User: One residue catches my eye on this target: an F near the end of a strand, which several binder side chains crowd around. The target is the Transposase (putative) YhgA-like domain-containing protein from Nostocales, and the binder is a 69-residue minibinder. Here are the two chains.
Target: MIDHDGLFKKLIQNFFIDFIELFFPDISNVLDKDSITFLPQEILTDVRKGEKKIIDVLVQAKYKNETTLFIIHIEHQSYIQKDFSERMFLYFADLFKIYGIPIIPIVIFSHDATVNCATV
Starting binder: MELKLKIELGIIKDKKNGEDFWVLLAEIIDEKGKVVIEMFFAEKVSERSEEEFVKDAKEVAEFFLEGLK

Predicted starting complex, target first:
Amino acid sequence: MIDHDGLFKKLIQNFFIDFIELFFPDISNVLDKDSITFLPQEILTDVRKGEKKIIDVLVQAKYKNETTLFIIHIEHQSYIQKDFSERMFLYFADLFKIYGIPIIPIVIFSHDATVNCATV
Amino acid sequence: MELKLKIELGIIKDKKNGEDFWVLLAEIIDEKGKVVIEMFFAEKVSERSEEEFVKDAKEVAEFFLEGLK
Repeated sequence: MIDHDGLFKKLIQNFFIDFIELFFPDISNVLDKDSITFLPQEILTDVRKGEKKIIDVLVQAKYKNETTLFIIHIEHQSYIQKDFSERMFLYFADLFKIYGIPIIPIVIFSHDATVNCATV
Repeated sequence: MELKLKIELGIIKDKKNGEDFWVLLAEIIDEKGKVVIEMFFAEKVSERSEEEFVKDAKEVAEFFLEGLK
């Protein structure tokens, strides 16, 4: 059985620098690439449901010549669920409460159902 | 205090794989024009229409806007 969750995280890690260079060239020039740290997967409690949720990817970084850290929160959503917007907002609030520094959400949508079911 | 949502839509080409991506930047801005929250969304053009991508991204961003009041 292929560990798709672990493979996805490796792809995000390798893609992250290319992603930033493609989408945010101004940030790429000032981002301290040596500061980039992939944080451990966080387990968050959904206080409204009392359930624990697992965060996909957290990246801590800073700008060159600055000491202020920020966290990039990347979520991959393969199918839009009715509560996704609420989950993202609650994740944002929980992460800010845990880390106390700016949180930047990044959402990557996927809509290819064959990826989830027909992958051989 | 009044917060506003500003969005910008674009397309980025992945030259290595020949894939195009919809990209949306959503900014929540205070009355002084300072960005309070930045959010980014991406999806393969081959998998979603512009309209559907924008709708899904705006739904998330608008939820954030309402939550901040």
What does the starting design do around that F?

Expert: That residue is the target's F109. The binder's F41, E43, F53 and D56 all touch it. Beside it, the binder's F40 and A42 form backbone H-bonds with the target's P105, V107 and F109, so a binder strand pairs with a target strand. The binder's helix 1 covers the target's S85, M88, F89 and F92, while I12 and V23 reach its L22 and F23. Keep in mind that all the structures and binding outcomes we discuss are computed; none has been measured.

User: The first candidate carries E43Q, on strand 3, and G67Q, on helix 1. What changes?

Expert: E43 lies against the target's F109, and G67 only grazes its F89. The candidate is predicted to improve binding and becomes the incumbent. Q43 stays on F109, Q67 now rests properly on F89, and the binder's E47 gains the target's S110. Perhaps losing a charge beside an aromatic ring helps, as may a longer side chain at 67, but the two edits are not separated.

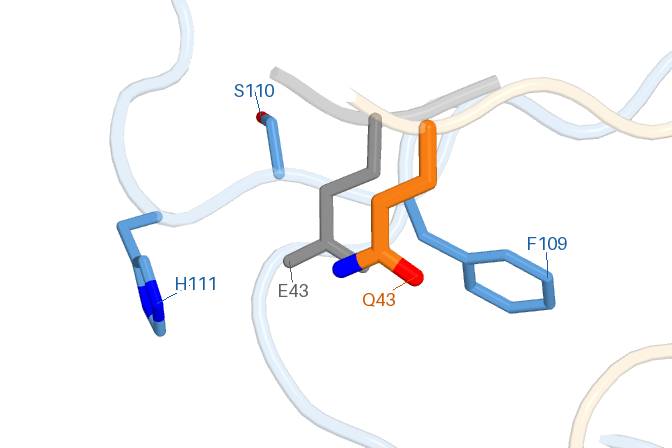
Close-up of E43Q, with the old side chain gray, the new one orange and the target's F109, S110 and H111 blue. Here and below, any dashes link polar atoms that lie close in one sampled model; the text follows the consensus of the predictions, so the two can differ.

User: Next come F40L on strand 3 and E59D on helix 1. F40 touches the target's F24, I27, I104 and I106; E59 only brushes I80 and S85. Does trimming both matter?

Expert: Predicted binding is essentially unchanged, so the incumbent stays. L40 keeps F24 and I106 but drops I27 and I104, and D59 brushes only S85. The smaller side chains reach less, yet residue 40 keeps its backbone H-bonds to P105 and V107, which may be why little is lost.

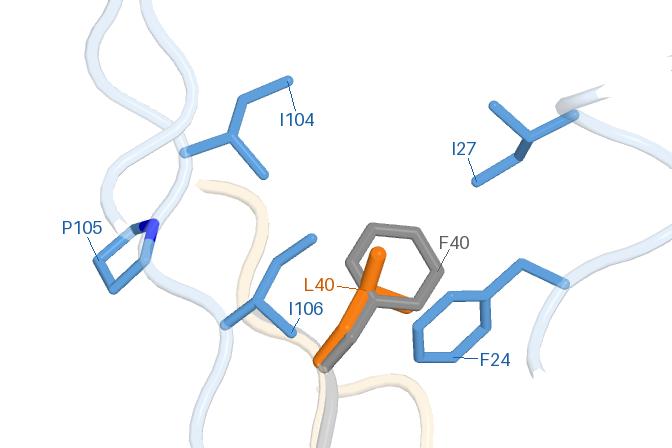
Close-up of F40L beside the target's F24, I27, I104, P105 and I106.

User: What about F40V, together with D14P on strand 1?

Expert: F40 has the contacts you just listed, and D14 touches the target's L22. Again there is no clear change in predicted binding, and the incumbent is kept. V40 touches the target's F19 and I106, with the backbone H-bonds intact, while P14 has no steady partner. V is smaller than F, so narrower contact is expected; the contacts don't show what makes up for it.

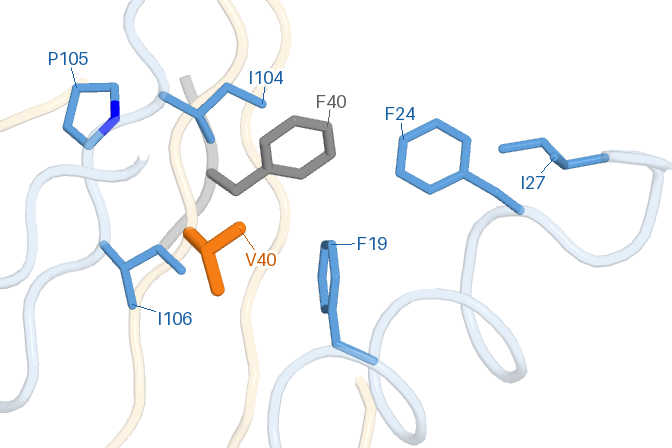
Close-up of F40V beside the target's F19, F24, I27, I104 and I106.

User: The next candidate has Q43V and F64E. Q43 sits on the target's F109, and F64, on helix 1, on its M88, F89, F92 and P105.

Expert: This one is predicted to impair binding severely, and the incumbent stands. The model settles on no clear placement for the binder, so there are no new contacts to read. A likely factor is E64, which would put a negative charge among greasy side chains, though Q43V came with it.

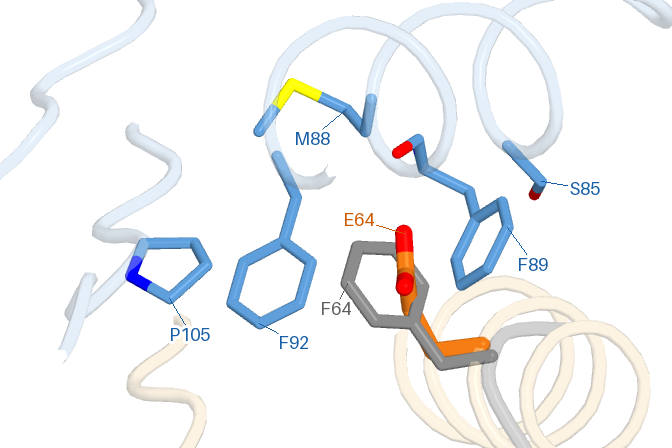
F64E laid onto the incumbent's pose, near the target's M88, F89, F92 and P105.

User: Now I12L on strand 1 and F41T on strand 3. What do the originals hold?

Expert: I12 touches the target's L22, F23 and P25; F41 covers V107 and F109. Predicted binding is reduced, and the incumbent remains. L12 lets go of P25, while T41 still meets V107 and F109. Elsewhere, the binder's F53 loses F109 and V60 loses S85. T is smaller and more polar than F, which may weaken the greasy contact, but I12L could contribute too.

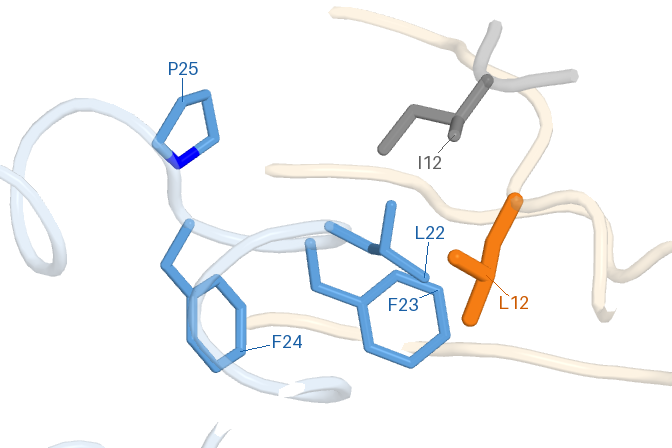
Close-up of I12L beside the target's L22, F23 and P25.

User: Suppose position 41 stays aromatic: F41Y, paired with F21Y on strand 2, where F21 touches the target's F23?

Expert: Predicted binding is reduced by a wide margin, so the incumbent holds. No dependable pose emerges, and new contacts can't be described. Both edits add a polar hydroxyl to a side chain facing greasy residues, which may be unwelcome at one site or both.

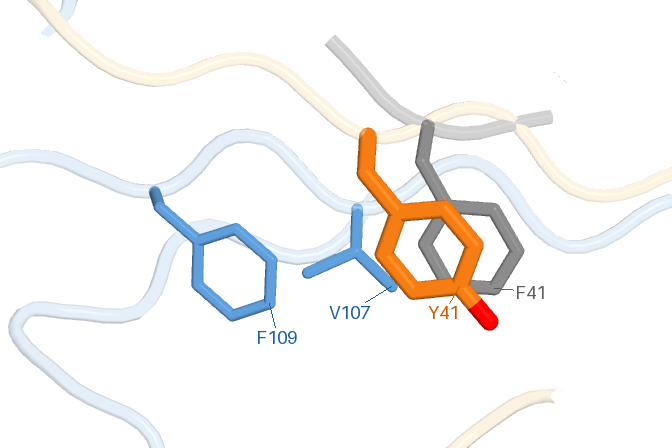
Close-up of F41Y beside the target's V107 and F109.

User: And F21Q with L68G? L68 is on helix 1 and merely grazes the target's F89.

Expert: That candidate, too, is predicted to impair binding strongly, and it isn't carried forward. Q21 still touches F23, G68 touches nothing steadily, and the binder's A42 loses F23. Swapping an aromatic side chain for a polar one at 21 is a plausible cause, but L68G also removes greasy bulk.

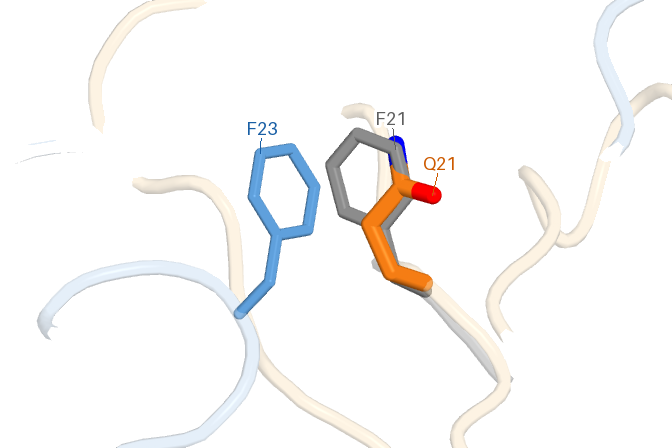
Close-up of F21Q beside the target's F23.

User: Then F41L and A57F. F41 covers the target's V107 and F109, and A57, on helix 1, just grazes F109.

Expert: The prediction is much weaker binding, and the incumbent stays in place. The binder's position becomes uncertain, leaving no new contacts to compare. F57 is far bulkier than A57 and may crowd the interface, though L41 also gives up an aromatic ring.

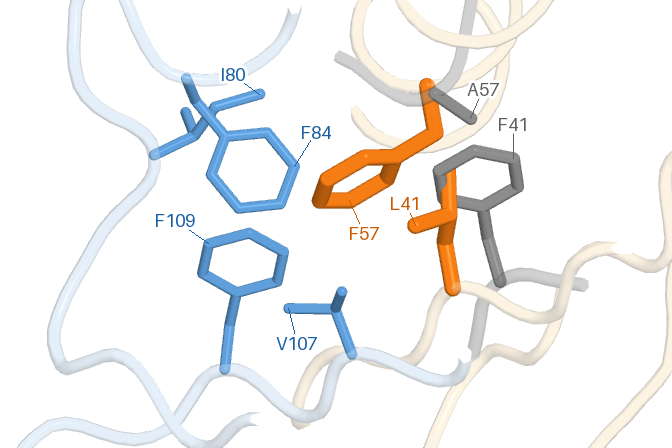
Close-up of F41L and A57F near the target's I80, F84, V107 and F109.

User: What if 57 becomes Y instead, with E59L alongside?

Expert: A57 grazes the target's F109, and E59 brushes I80 and S85. Here as well predicted binding is far poorer, and the incumbent is unchanged. Once more the model finds no reliable placement. Bulk at 57 is again a suspect, but E59L swaps a charge for a greasy side chain at the same time.

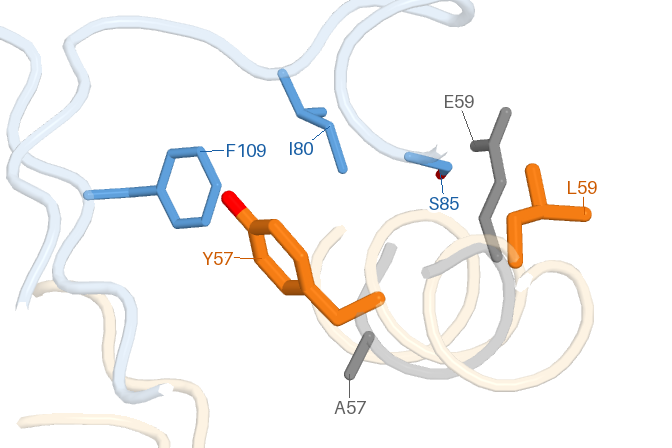
Close-up of A57Y and E59L near the target's I80, S85 and F109.

User: Back to strand 3: F40Y and A42L. F40 touches the target's F24, I27, I104 and I106, and A42 touches F23.

Expert: Predicted binding is improved, and this candidate becomes the incumbent. Y40 keeps all of F40's contacts. L42 holds F23 and adds F19 and I108, and both residues keep their backbone H-bonds. The binder's E38 gains I104, while I12 loses P25. The larger greasy side chain at 42 probably helps, though F40Y is not tested apart from it.

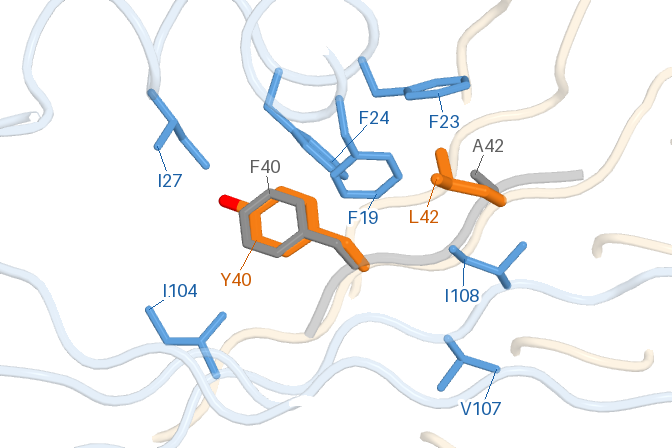
Close-up of F40Y and A42L among the target's F19, F23, F24, I27, I104 and I108.

User: On helix 1, F63 touches the target's S85, E86 and F89, and Q67 touches F89. How does F63Y with Q67L do?

Expert: It is predicted to impair binding badly, so the incumbent survives. The pose is unsettled, with no contacts to cite. Q67L trades a polar side chain for a greasy one and F63Y adds a hydroxyl; this candidate can't say which matters.

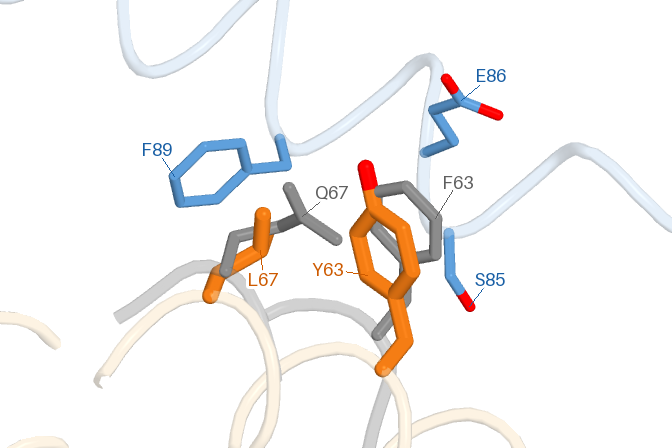
Close-up of F63Y and Q67L near the target's S85, E86 and F89.

User: And Q67W with D56V, where D56 touches the target's F109?

Expert: Predicted binding falls steeply, and the incumbent is retained. No trustworthy pose comes out. Both edits replace a polar or charged side chain with a greasy one, which may suit neither spot, but they can't be told apart.

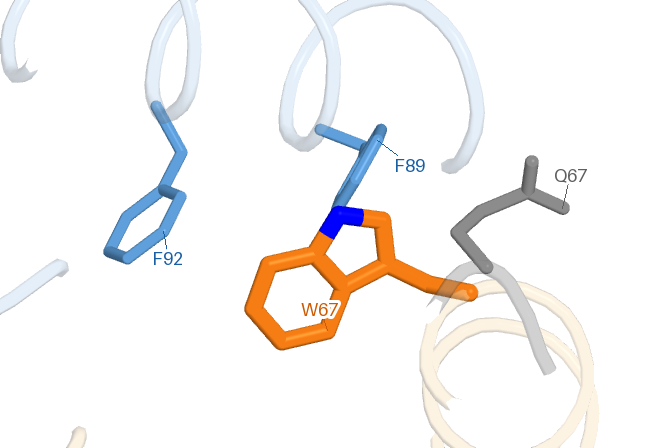
Q67W laid onto the incumbent's pose, near the target's F89 and F92.

User: Next, Y40F takes position 40 back to F, and F64D comes with it. F64 now touches the target's M88, F89 and F92.

Expert: Predicted binding is reduced, and the incumbent stays. F40 matches Y40's contacts, but D64 keeps only F89, and the binder's E38 loses I104. A small charged side chain covers greasy neighbors poorly, so F64D is the likelier cause.

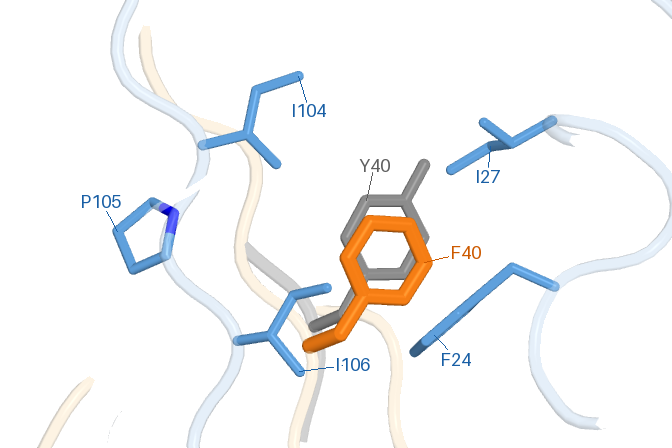
Close-up of Y40F beside the target's F24, I27, I104 and I106.

User: Would F64Y be gentler, combined with F41L?

Expert: F64 has the contacts you just gave, and F41 covers the target's V107 and F109. The candidate is still predicted to impair binding, and the incumbent is kept. L41 holds both partners. Y64 keeps its three, adds P105, and its side chain H-bonds to M88's backbone. Elsewhere, L42 loses F19, and D56 trades F109 for I80. These contacts don't really explain the drop; the lost ring at 41 is one possibility.

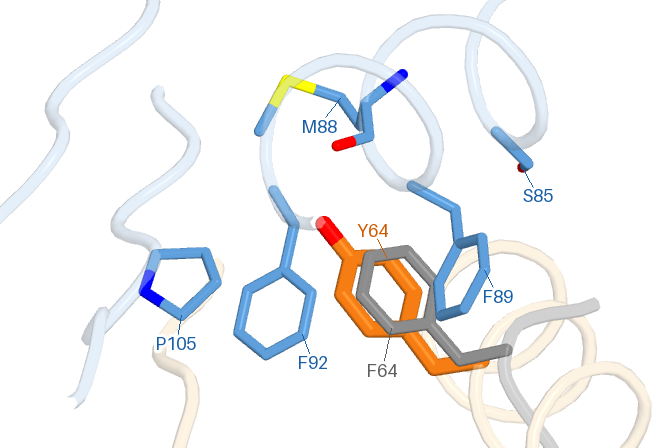
Close-up of F64Y beside the target's M88, F89, F92 and P105.

User: Now F63Y returns, this time with K16R. K16 is in a loop and has no steady contact; F63 touches the target's S85, E86 and F89.

Expert: Predicted binding is improved, and we have a new incumbent. R16 reaches the target's L22, and its side chain H-bonds to V120's backbone. Y63 keeps F63's contacts. I12 swaps L22 for P25, and L42 loses I108. The larger R side chain, still positively charged, may explain the new reach. F63Y is evidently tolerable here, which shifts suspicion for its earlier pairing toward Q67L.

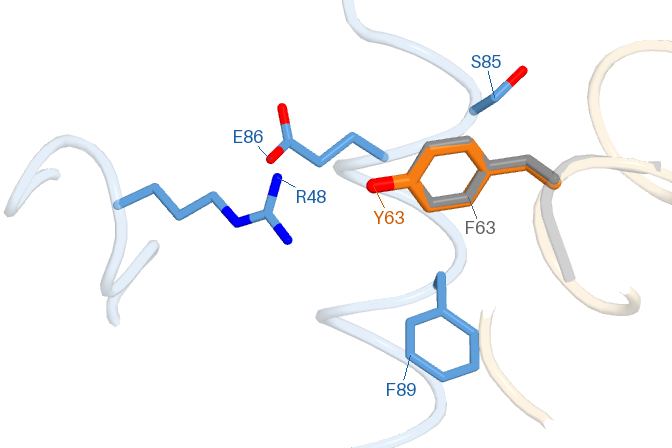
Close-up of F63Y beside the target's S85, E86 and F89.

User: And Y40M with F64Y? Y40 touches the target's F24, I27, I104 and I106, and F64 its M88, F89 and F92.

Expert: Predicted binding is reduced, so the incumbent stays. M40 drops I104 but keeps the backbone H-bonds. Y64 gains P105 and a side-chain H-bond to M88's backbone. Meanwhile R16 loses both L22 and V120, and F21 loses V120. Those losses fit the decline, but the contacts don't show why these edits would cause them.

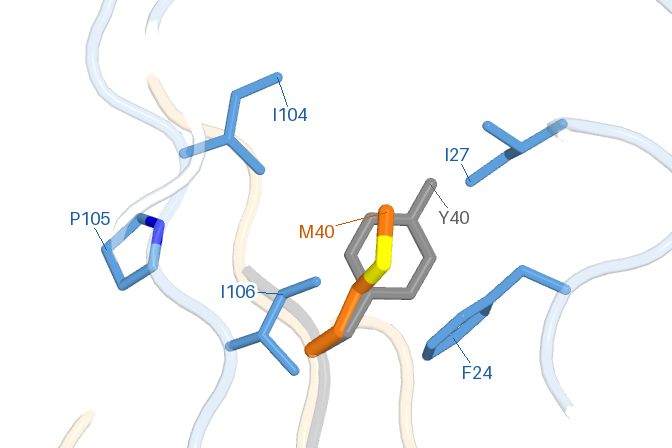
Close-up of Y40M beside the target's F24, I27, I104 and I106.

User: So which design comes out on top?

Expert: The incumbent carrying K16R, F40Y, A42L, E43Q, F63Y and G67Q. It is predicted to bind far better than the starting design.
Final binder: MELKLKIELGIIKDKRNGEDFWVLLAEIIDEKGKVVIEMYFLQKVSERSEEEFVKDAKEVAEYFLEQLK

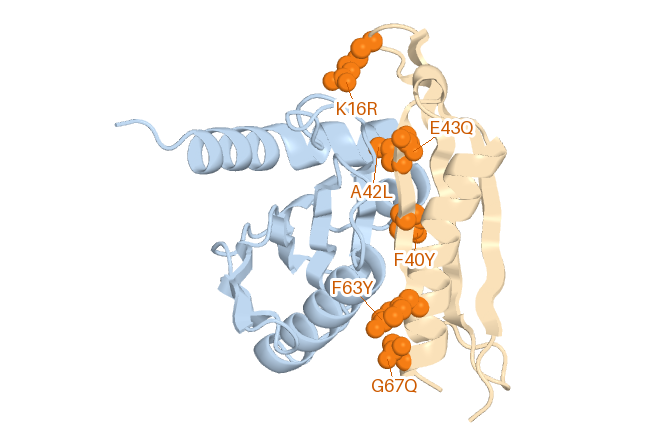
The whole final complex, target pale blue and binder pale orange, with the side chains that differ from the start as orange spheres.

User: What does this target want from a binder, then?

Expert: The predictions favor a strand that pairs with the target's P105, V107 and F109 through the backbone of residues 40 and 42, flanked by greasy side chains. At 42, a larger greasy L looks better than A. Position 40 is forgiving: L and V came out level with F, and Y sits in the best design.

F41 is best left alone, since T, Y and L all appeared in weaker candidates. The same holds for F64, where E, D and Y did, and for F21, where Y and Q did. Each came with another edit, so the blame is shared. Charge among the target's M88, F89 and F92 looks especially risky.

At the rim, polar side chains seem to suit: Q at 43 and 67, with L and W at 67 both in failing pairs. Position 63 accepts Y, and R at 16 can reach the target's L22 and V120. Keep 57 small, because both bulky aromatics there accompanied steep predicted losses. Testing these edits singly would settle much of the remaining doubt.